Client: Here are the starting sequences.

Target, a MoaD/ThiS family protein from Ignisphaera aggregans: MKKKICVKLKVLPPFTPNLKTIESMLHLEDGPTLAKLLTKASNQGILEINKLIEGDELKDNIVILINGKTIFDLKQELNDGDRVVIMPLAPGG

Nanobody binder: QVQLQESGGGLVQAGGSLRLSCAASGNTNRLVAMGWYRQAPGKERELVASIWGYRRTDYADSVKGRFTISRDNAKNTVYLQMNSLKPEDTAVYYCAAEVLDIPEDGTYPPRIVIYWGQGTQVTVSS

Structure prediction before any mutation:
């Protein structure tokens, strides 16, 4: 029996395909990482993963918040009820 | 809402080494970068080194190969190892922390707010 978790995801432009903010709830199975969330969201058309990741690392122009805390590690584990926000880093920062 | 505590400055002879440290405390949940700036008398404050997240580093050309920035991910503490010091490195060194300011209503764009330490004097004698 595999444990499922539910994650609330908010993705801001320019990382969405339609360049509008998308909010969604995603279900993930056993051992969920930030990378797995991004892959699932990409497969569902919520975000364009090639705009977020170069190789196995996050690109420089994005910020990912998990429950309001900046997270840089794609291997970061997720928990049930986590709120994930993906946004661009403002110019000049 | 972020406080920076610097340490490690002082007087050193040319060719010597110093290690600066800066600990960030307070509301650090949205901390995205830390770094070191310096200001010599009569000059503008300039970037010395910065680290974004915990791995991407940037250095002023004048310090490349001599200075190394690093970060202790668990403690929100940044270090500047300064080797092969020269008299022209003499300055007040300021720790800086870059923190995201995200408007409550979600209006775009998020802004970077920079918090500064009080500064620590580094003096390199010939």
């Amino acid at each position: 029996m595999k444990k499922k978790i539910c994650v609330k995801l908010k993705v801001l432009p320019p990382f969405t395909p339609n360049l509008k903010t998308i909010e969604s709830m995603l279900h993930l199975e056993d051992g969920p990482t930030l990378a797995k969330l991004l892959t699932k969201a990409s497969n569902q058309g919520i975000l364009e993963i090639n705009k977020l990741i170069e190789g196995d690392e996050l690109k420089d122009n994005i910020v990912i918040l998990i429950n309001g805390k900046t997270i840089f590690d794609l291997k970061q584990e997720l928990n049930d009820g986590d709120r994930v926000v993906i946004m661009p880093l403002a110019p000049g920062g | 809402q972020v406080q920076l505590q610097e340490s490690g400055g002082g007087l050193v002879q040319a060719g010597g080494s110093l290690r600066l440290s800066c600990a960030a405390s307070g509301n650090t949940n949205r901390l995205v970068a830390m770094g070191w700036y310096r200001q010599a008398p009569g000059k503008e404050r300039e970037l010395v080194a910065s680290i974004w997240g915990y791995r991407r580093t940037d250095y002023a050309d004048s310090v490349k190969g001599r200075f190394t920035i690093s970060r202790d991910n668990a403690k929100n503490t940044v270090y500047l190892q300064m080797n092969s010091l020269k008299p022209e490195d003499t300055a007040v060194y300021y720790c800086a922390a870059e923190v995201l300011d995200i408007p409550e209503d979600g209006t775009y764009p998020p802004r970077i707010v920079i918090y500064w330490g009080q500064g620590t004097q580094v003096t390199v004698s010939s």

Where do they meet?

Consultant: Numbering each chain sequentially, the binder's CDR1 lies along target Gly68 to Phe72, CDR2 reaches target Glu57, Asp60, Phe72 and Asp73, and CDR3 rests on target Val63, Met87 and Leu89. All structures and binding effects here are computed rather than measured. Each variant is compared with the baseline, the best design so far.

Client: What does Asn29→Gln do in the binder's CDR1?

Consultant: It ranks about the same, so the baseline stays. Asn29 lies against target Lys69 and hydrogen-bonds with target Thr70 through the backbone. Gln keeps the amide on a longer side chain, but this variant's placement is uncertain.

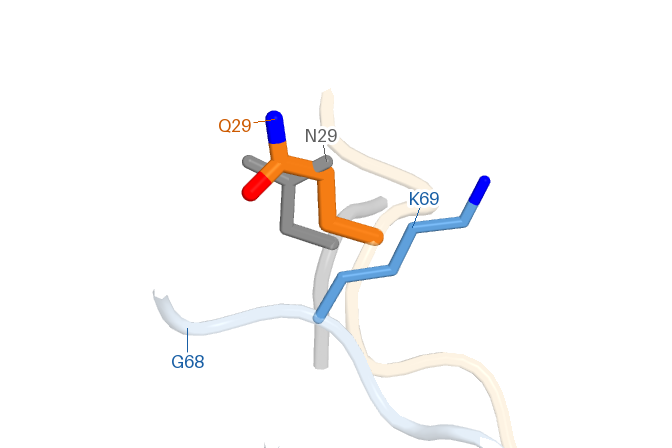
Asn29→Gln near target Gly68 and Lys69, with the old side chain gray, the new one orange and target residues blue. In every panel, a dashed line is a polar contact in that particular model; the text follows the consensus of the predictions, so the two can differ.

Client: And Tyr54→Ser + Arg55→Glu + Ile102→Phe?

Consultant: Computed binding is essentially unchanged, and the baseline holds. Originally, Tyr54 touches target Phe72 and Asp73, Arg55 forms a salt bridge with target Glu57, and Ile102 meets target Met87. Reversing a paired charge might seem costly, but without a dependable model of the variant, the tie is unexplained.

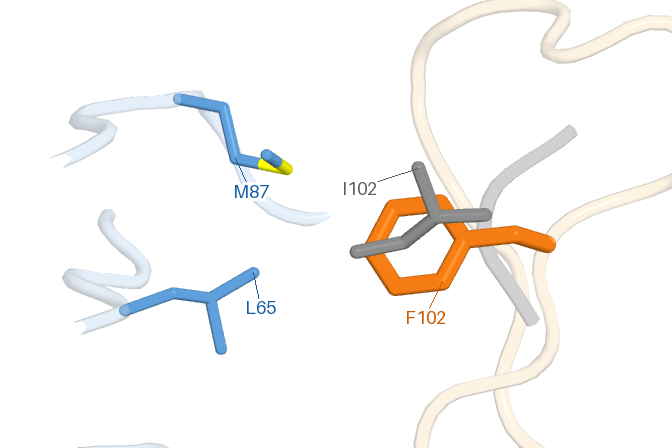
Ile102→Phe beside target Leu65 and Met87.

Client: What about Arg30→Tyr + Glu98→Arg + Pro109→Ala?

Consultant: That ranks worse and is dropped. Arg30 donates a hydrogen bond to the backbone of target Gly68, Glu98 has no lasting partner, and Pro109 only grazes target Ala90. The new contacts are uncertain, and no single mutation can be blamed.

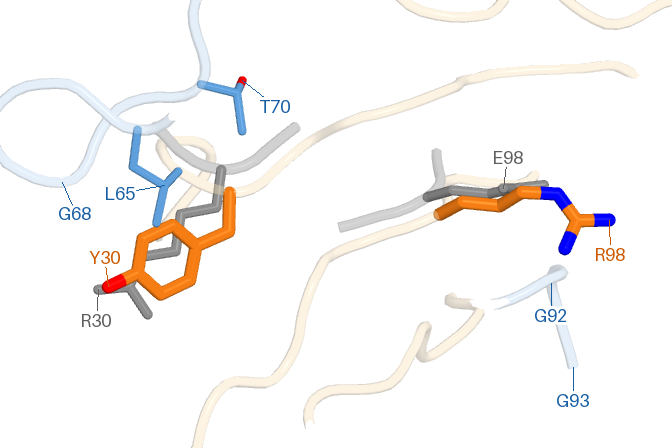
Arg30→Tyr and Glu98→Arg with target Leu65, Gly68, Thr70, Gly92 and Gly93.

Client: How does Arg30→Ser + Gly53→Ser + Tyr108→Arg fare?

Consultant: The calculation disfavors it, so the starting design remains. Ser30 is probably too short for arginine's bond to target Gly68, while Gly53 and Tyr108 only skim target Phe72 and Leu12, respectively. The variant cannot be placed reliably, leaving the cause open.

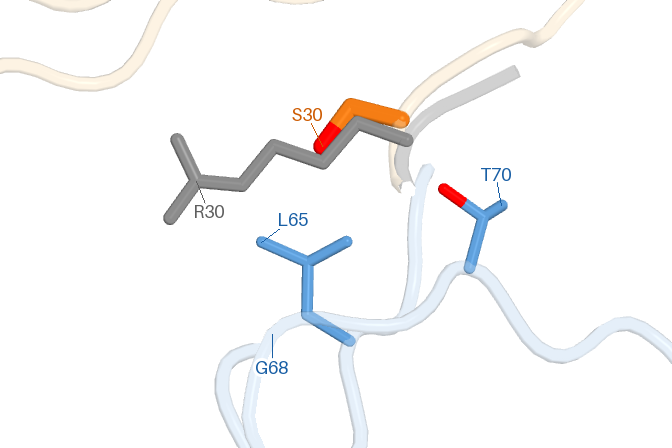
Arg30→Ser near target Leu65, Gly68 and Thr70.

Client: And Arg30→Leu alone?

Consultant: Computed binding goes up, making this the baseline. Residue 30 trades its hydrogen bond to target Gly68 for contact with target Leu65. Binder Pro110 also gains a backbone hydrogen bond with target Ala90, while binder Arg55 loses its salt bridge to target Glu57. Burying one leucine against another plausibly offers more than an exposed polar bond.

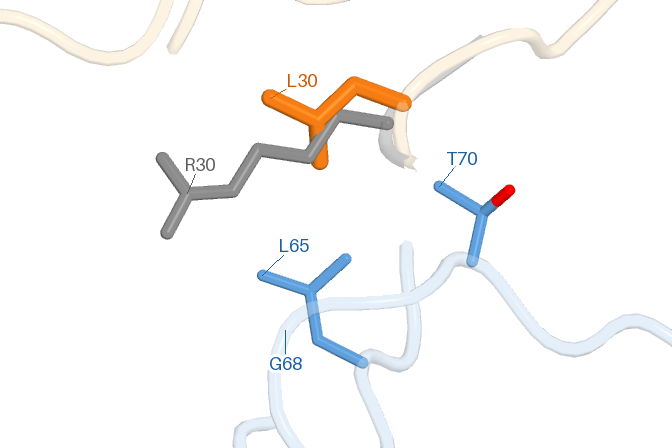
Arg30→Leu with target Leu65, Gly68 and Thr70.

Client: What happens with Arg56→Leu in CDR2?

Consultant: It ranks far worse and is discarded. In this baseline, Arg56 forms salt bridges with target Glu57 and Asp60. The variant's geometry is uncertain, but leucine cannot pair with carboxylates, which probably explains the loss.

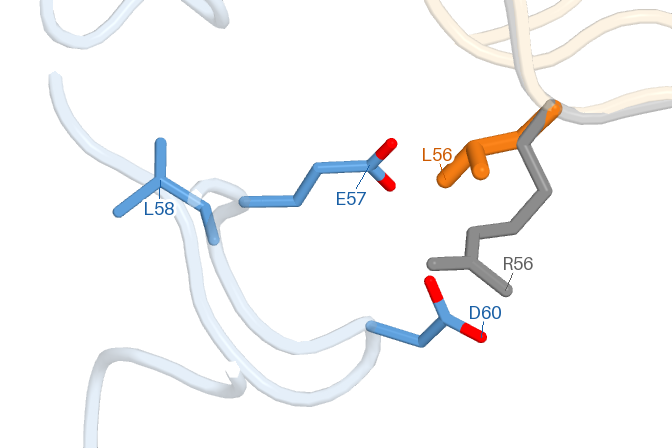
Arg56→Leu, laid onto the earlier design's pose, near target Glu57, Leu58 and Asp60.

Client: In CDR3, what about Asp105→Gly + Gly106→Tyr + Ile112→Pro?

Consultant: The calculation favors it, and all three carry forward. Where Gly106 had no stable contact, tyrosine reaches target Lys10, Leu12, Val85 and Met87. Pro112 keeps isoleucine's contact with target Leu89, and residue 105 stays unengaged. Binder Ile102 replaces Leu30 against target Leu65. A ring covering this largely hydrophobic patch is an appealing explanation, though the mutations come together.

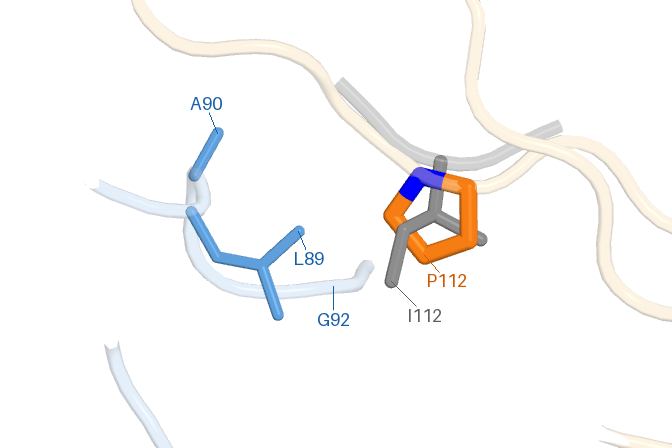
Ile112→Pro beside target Leu89, Ala90 and Gly92.

Client: How about Leu31→Asn + Tyr106→Phe + Pro110→Ile?

Consultant: Computed binding goes down, so the baseline stands. Asn31 preserves the backbone hydrogen bond to target Thr70. Ile110 keeps the bond to target Ala90 but loses target Met87, and Phe106 holds none of tyrosine's contacts. Weaker CDR3 packing may outweigh contacts gained elsewhere, but the missing hydroxyl cannot be singled out.

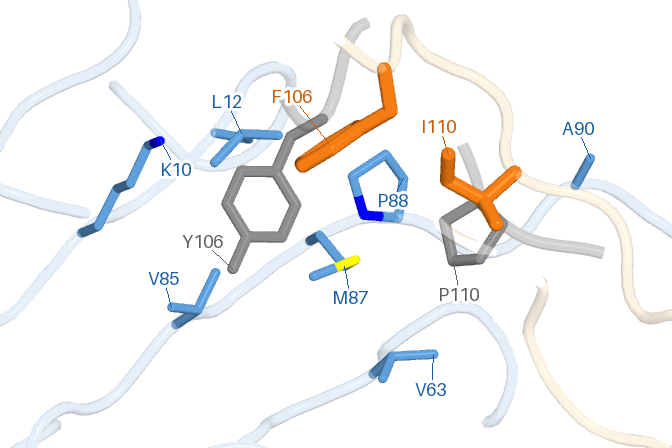
Pro110→Ile and Tyr106→Phe with target Lys10, Leu12, Val63, Val85, Met87, Pro88 and Ala90.

Client: And Pro103→Asp + Tyr108→Arg?

Consultant: This ranks better and becomes the baseline. Residue 103 stays unengaged, and the previously free position 108 now just brushes target Leu12 and Met87. Nearby, binder Gly105 gains a backbone hydrogen bond to target Lys10, and Tyr106 shifts its packing from that lysine to target Leu65, which binder Leu30 regains as Ile102 leaves. The benefit may come indirectly, from reseating the loop.

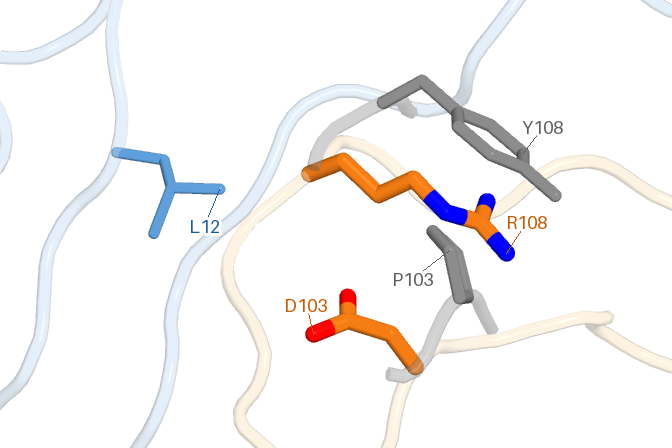
Tyr108→Arg and Pro103→Asp with target Leu12.

Client: What comes of Tyr106→Trp + Pro110→Ser?

Consultant: Computed binding falls sharply, and neither is kept. Trp106 retains target Leu65 and Val85 and reaches Gly68, but loses Met87 and the backbone hydrogen bond to Lys10. Ser110 keeps its backbone bond with target Ala90 but gives up Val63 and Met87. Both leave the methionine, suggesting that covering it matters.

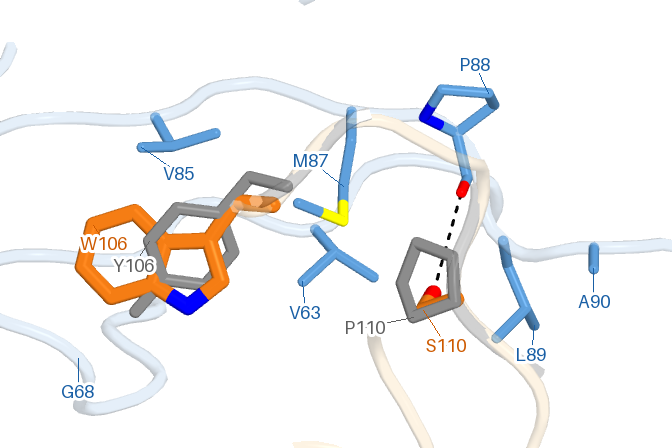
Tyr106→Trp and Pro110→Ser with target Val63, Gly68, Val85, Met87 and Ala90.

Client: And Asn29→His + Tyr106→Met + Arg111→Val?

Consultant: The calculation strongly disfavors it, leaving the baseline in place. His29 still bonds to target Thr70 but loses Lys69. Met106 keeps target Lys10, Leu65 and Val85 but misses Met87. Val111, like arginine, only skims the target's tail, and binder Leu30 loses target Leu65. Several packing losses may add up.

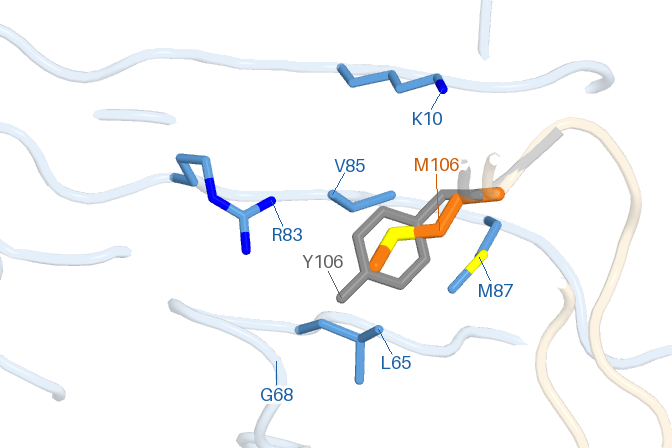
Tyr106→Met among target Lys10, Leu65, Gly68, Arg83, Val85 and Met87.

Client: What about Arg56→Tyr + Arg111→Tyr + Pro112→Ile?

Consultant: It ranks much worse and is set aside. Tyr56 loses the salt bridge to target Asp60, Tyr111 merely grazes target Ala90, and Ile112 keeps target Leu89 while exchanging Gly92 for Gly93. Binder Gly105 also loses its bond to target Lys10. The broken charge pair is a likely contributor, echoing Arg56→Leu.

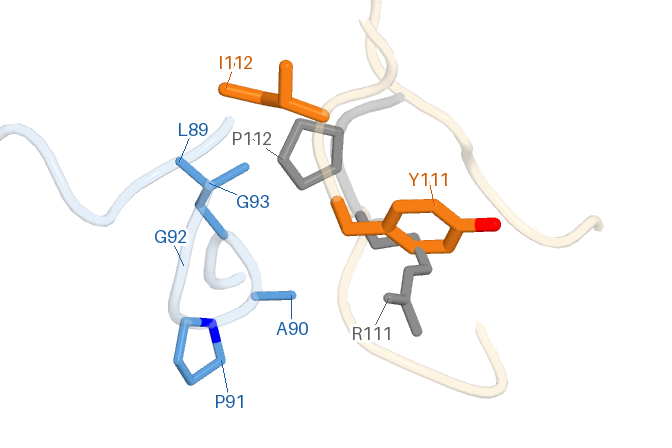
Pro112→Ile and Arg111→Tyr along target Leu89 to Gly93.

Client: And Gly53→Phe + Arg56→Lys?

Consultant: Computed binding drops steeply, so the baseline is unchanged. Phe53 now lies against target Phe72, and Lys56 keeps the salt bridge to target Asp60 without arginine's packing there. In CDR3, Gly105 loses target Lys10 and Tyr106 loses target Leu65. Arginine's broad, flat end may matter beyond its charge, or the added ring may displace the binder.

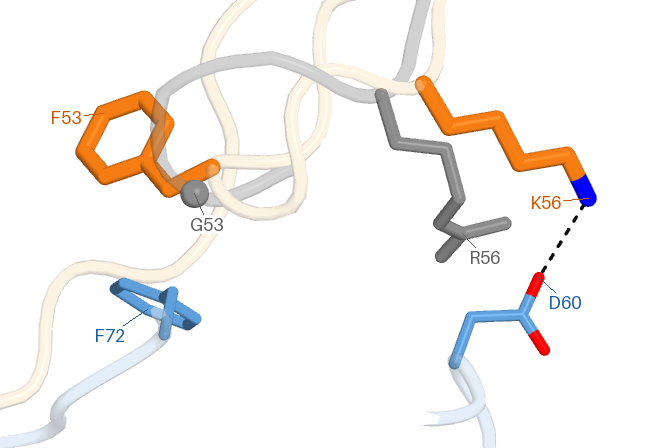
Arg56→Lys and Gly53→Phe beside target Asp60 and Phe72.

Client: How does Leu31→Ile + Ile102→Val do?

Consultant: It ranks better, and both join the baseline. Ile31 keeps the backbone hydrogen bond to target Thr70. Val102 gives up target Met87 and only brushes Leu65, while binder Pro112 loses target Gly92. These contacts do not explain the gain.

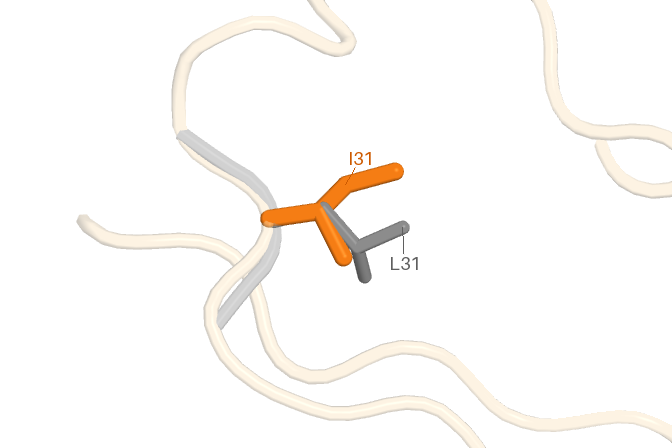
Leu31→Ile, with no target residue close enough to be drawn.

Client: And Asn29→Asp + Arg108→Ser?

Consultant: The ranking is level, so neither is adopted. Asp29 keeps asparagine's contacts with target Lys69 and Thr70, and Ser108 skims target Leu12 and Met87 as arginine does. Both positions seem to have some latitude, and placing an acid beside the lysine brings no evident reward.

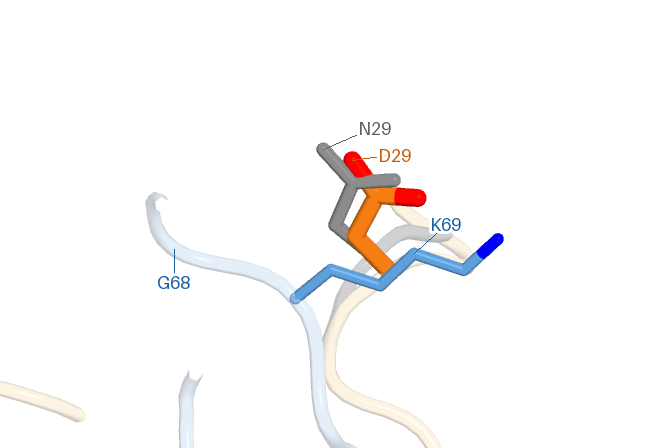
Asn29→Asp near target Gly68 and Lys69.

Client: What about Tyr106→Leu + Pro109→Ser?

Consultant: That is heavily disfavored by the calculation and goes no further. Leu106 touches target Leu65 and Val85 and has a backbone hydrogen bond to Lys10, but loses Met87. Ser109 keeps proline's contacts with target Pro88 and Ala90. Leucine may be too small to span the patch, and losing proline may loosen the loop.

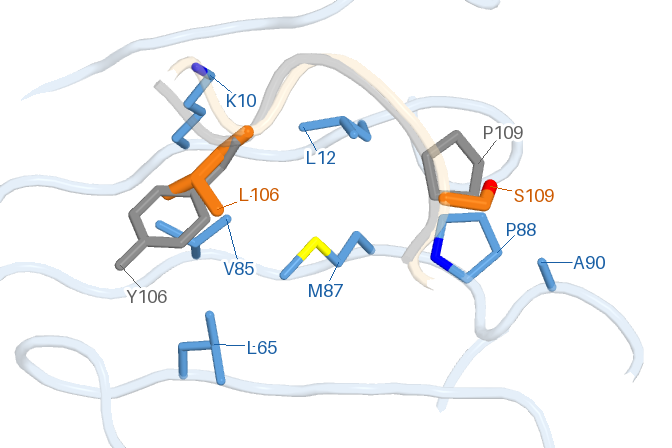
Tyr106→Leu and Pro109→Ser with target Lys10, Leu65, Val85, Met87, Pro88 and Ala90.

Client: And Val32→Ile + Trp52→Tyr + Asp58→Asn?

Consultant: Computed binding rises, and this becomes the baseline. Ile32 keeps target Thr70 and Phe72 and adds Leu89. Tyr52 stays on target Phe72 but relinquishes tryptophan's contact with Leu89. Residue 58 remains unengaged, and binder Pro112 regains target Gly92. The larger aliphatic chain and smaller ring may share the space better, though neither is isolated.

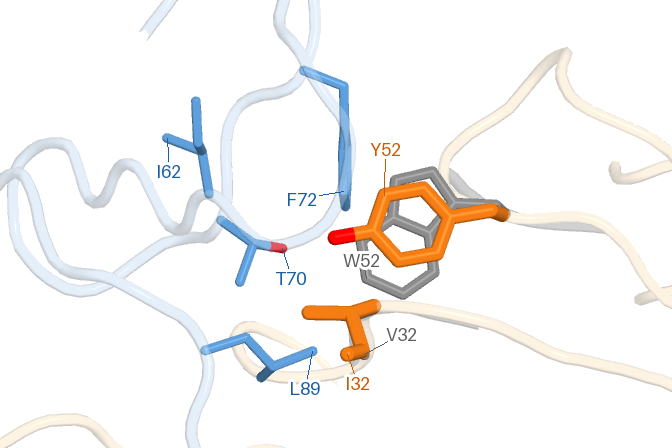
Val32→Ile and Trp52→Tyr with target Ile62, Thr70, Phe72 and Leu89.

Client: What does Tyr106→Arg do?

Consultant: It ranks far worse, and tyrosine stays. Arginine loses target Leu65, Val85 and Met87 and the backbone bond to Lys10. Binder Gly105 and Pro112 also lose target Lys10 and Leu89, respectively, and binder Arg55 regaining target Glu57 does not compensate. A positive charge probably suits neither the hydrophobic patch nor the lysine beside it.

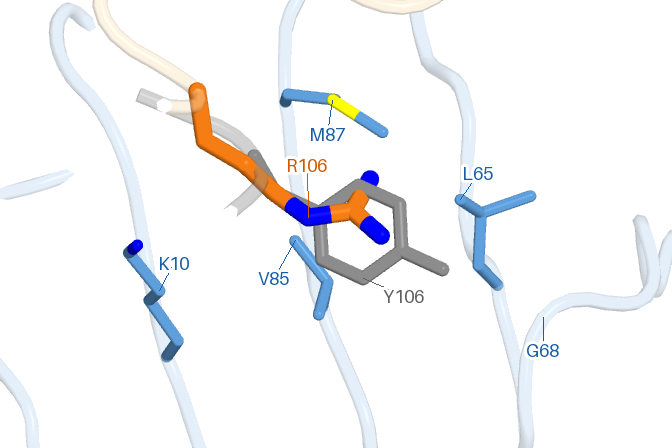
Tyr106→Arg with target Lys10, Leu65, Gly68, Val85 and Met87.

Client: Which design is best overall?

Consultant: The baseline completed by Val32→Ile + Trp52→Tyr + Asp58→Asn. Its computed binding is far better than the starting design's, and its interface is predicted with confidence.

Final binder: QVQLQESGGGLVQAGGSLRLSCAASGNTNLIIAMGWYRQAPGKERELVASIYGYRRTNYADSVKGRFTISRDNAKNTVYLQMNSLKPEDTAVYYCAAEVLDVDEGYTRPPRPVIYWGQGTQVTVSS

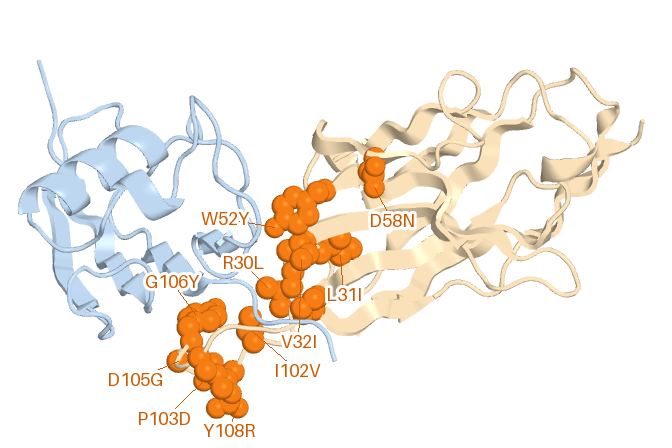
The final complex, with the target pale blue, the binder pale orange and side chains that differ from the start as orange spheres.

Client: So what does this target want from a binder?

Consultant: The predictions favor hydrophobic coverage supported by backbone hydrogen bonds and a salt bridge. In CDR3, they favor Tyr106 across target Leu65, Val85 and Met87, Pro110 against target Val63 and Met87, and prolines at 109 and 112 along the target's tail. In CDR1, they favor aliphatic side chains, with Leu30 on target Leu65 and Ile32 among target Thr70, Phe72 and Leu89. In CDR2, they favor Tyr52 on target Phe72 and Arg56 paired with target Asp60. Backbone bonds link binder 29 and 31 to target Thr70, 105 and 106 to target Lys10, and 110 to target Ala90.

Binder positions 29 and 108 look more tolerant. The predictions argue against replacing Arg56 or Tyr106, most clearly with leucine at 56 or arginine at 106, where single mutations isolate the effect. They also caution against losing Pro110 or adding bulk at 53, though that evidence comes only from combined mutations.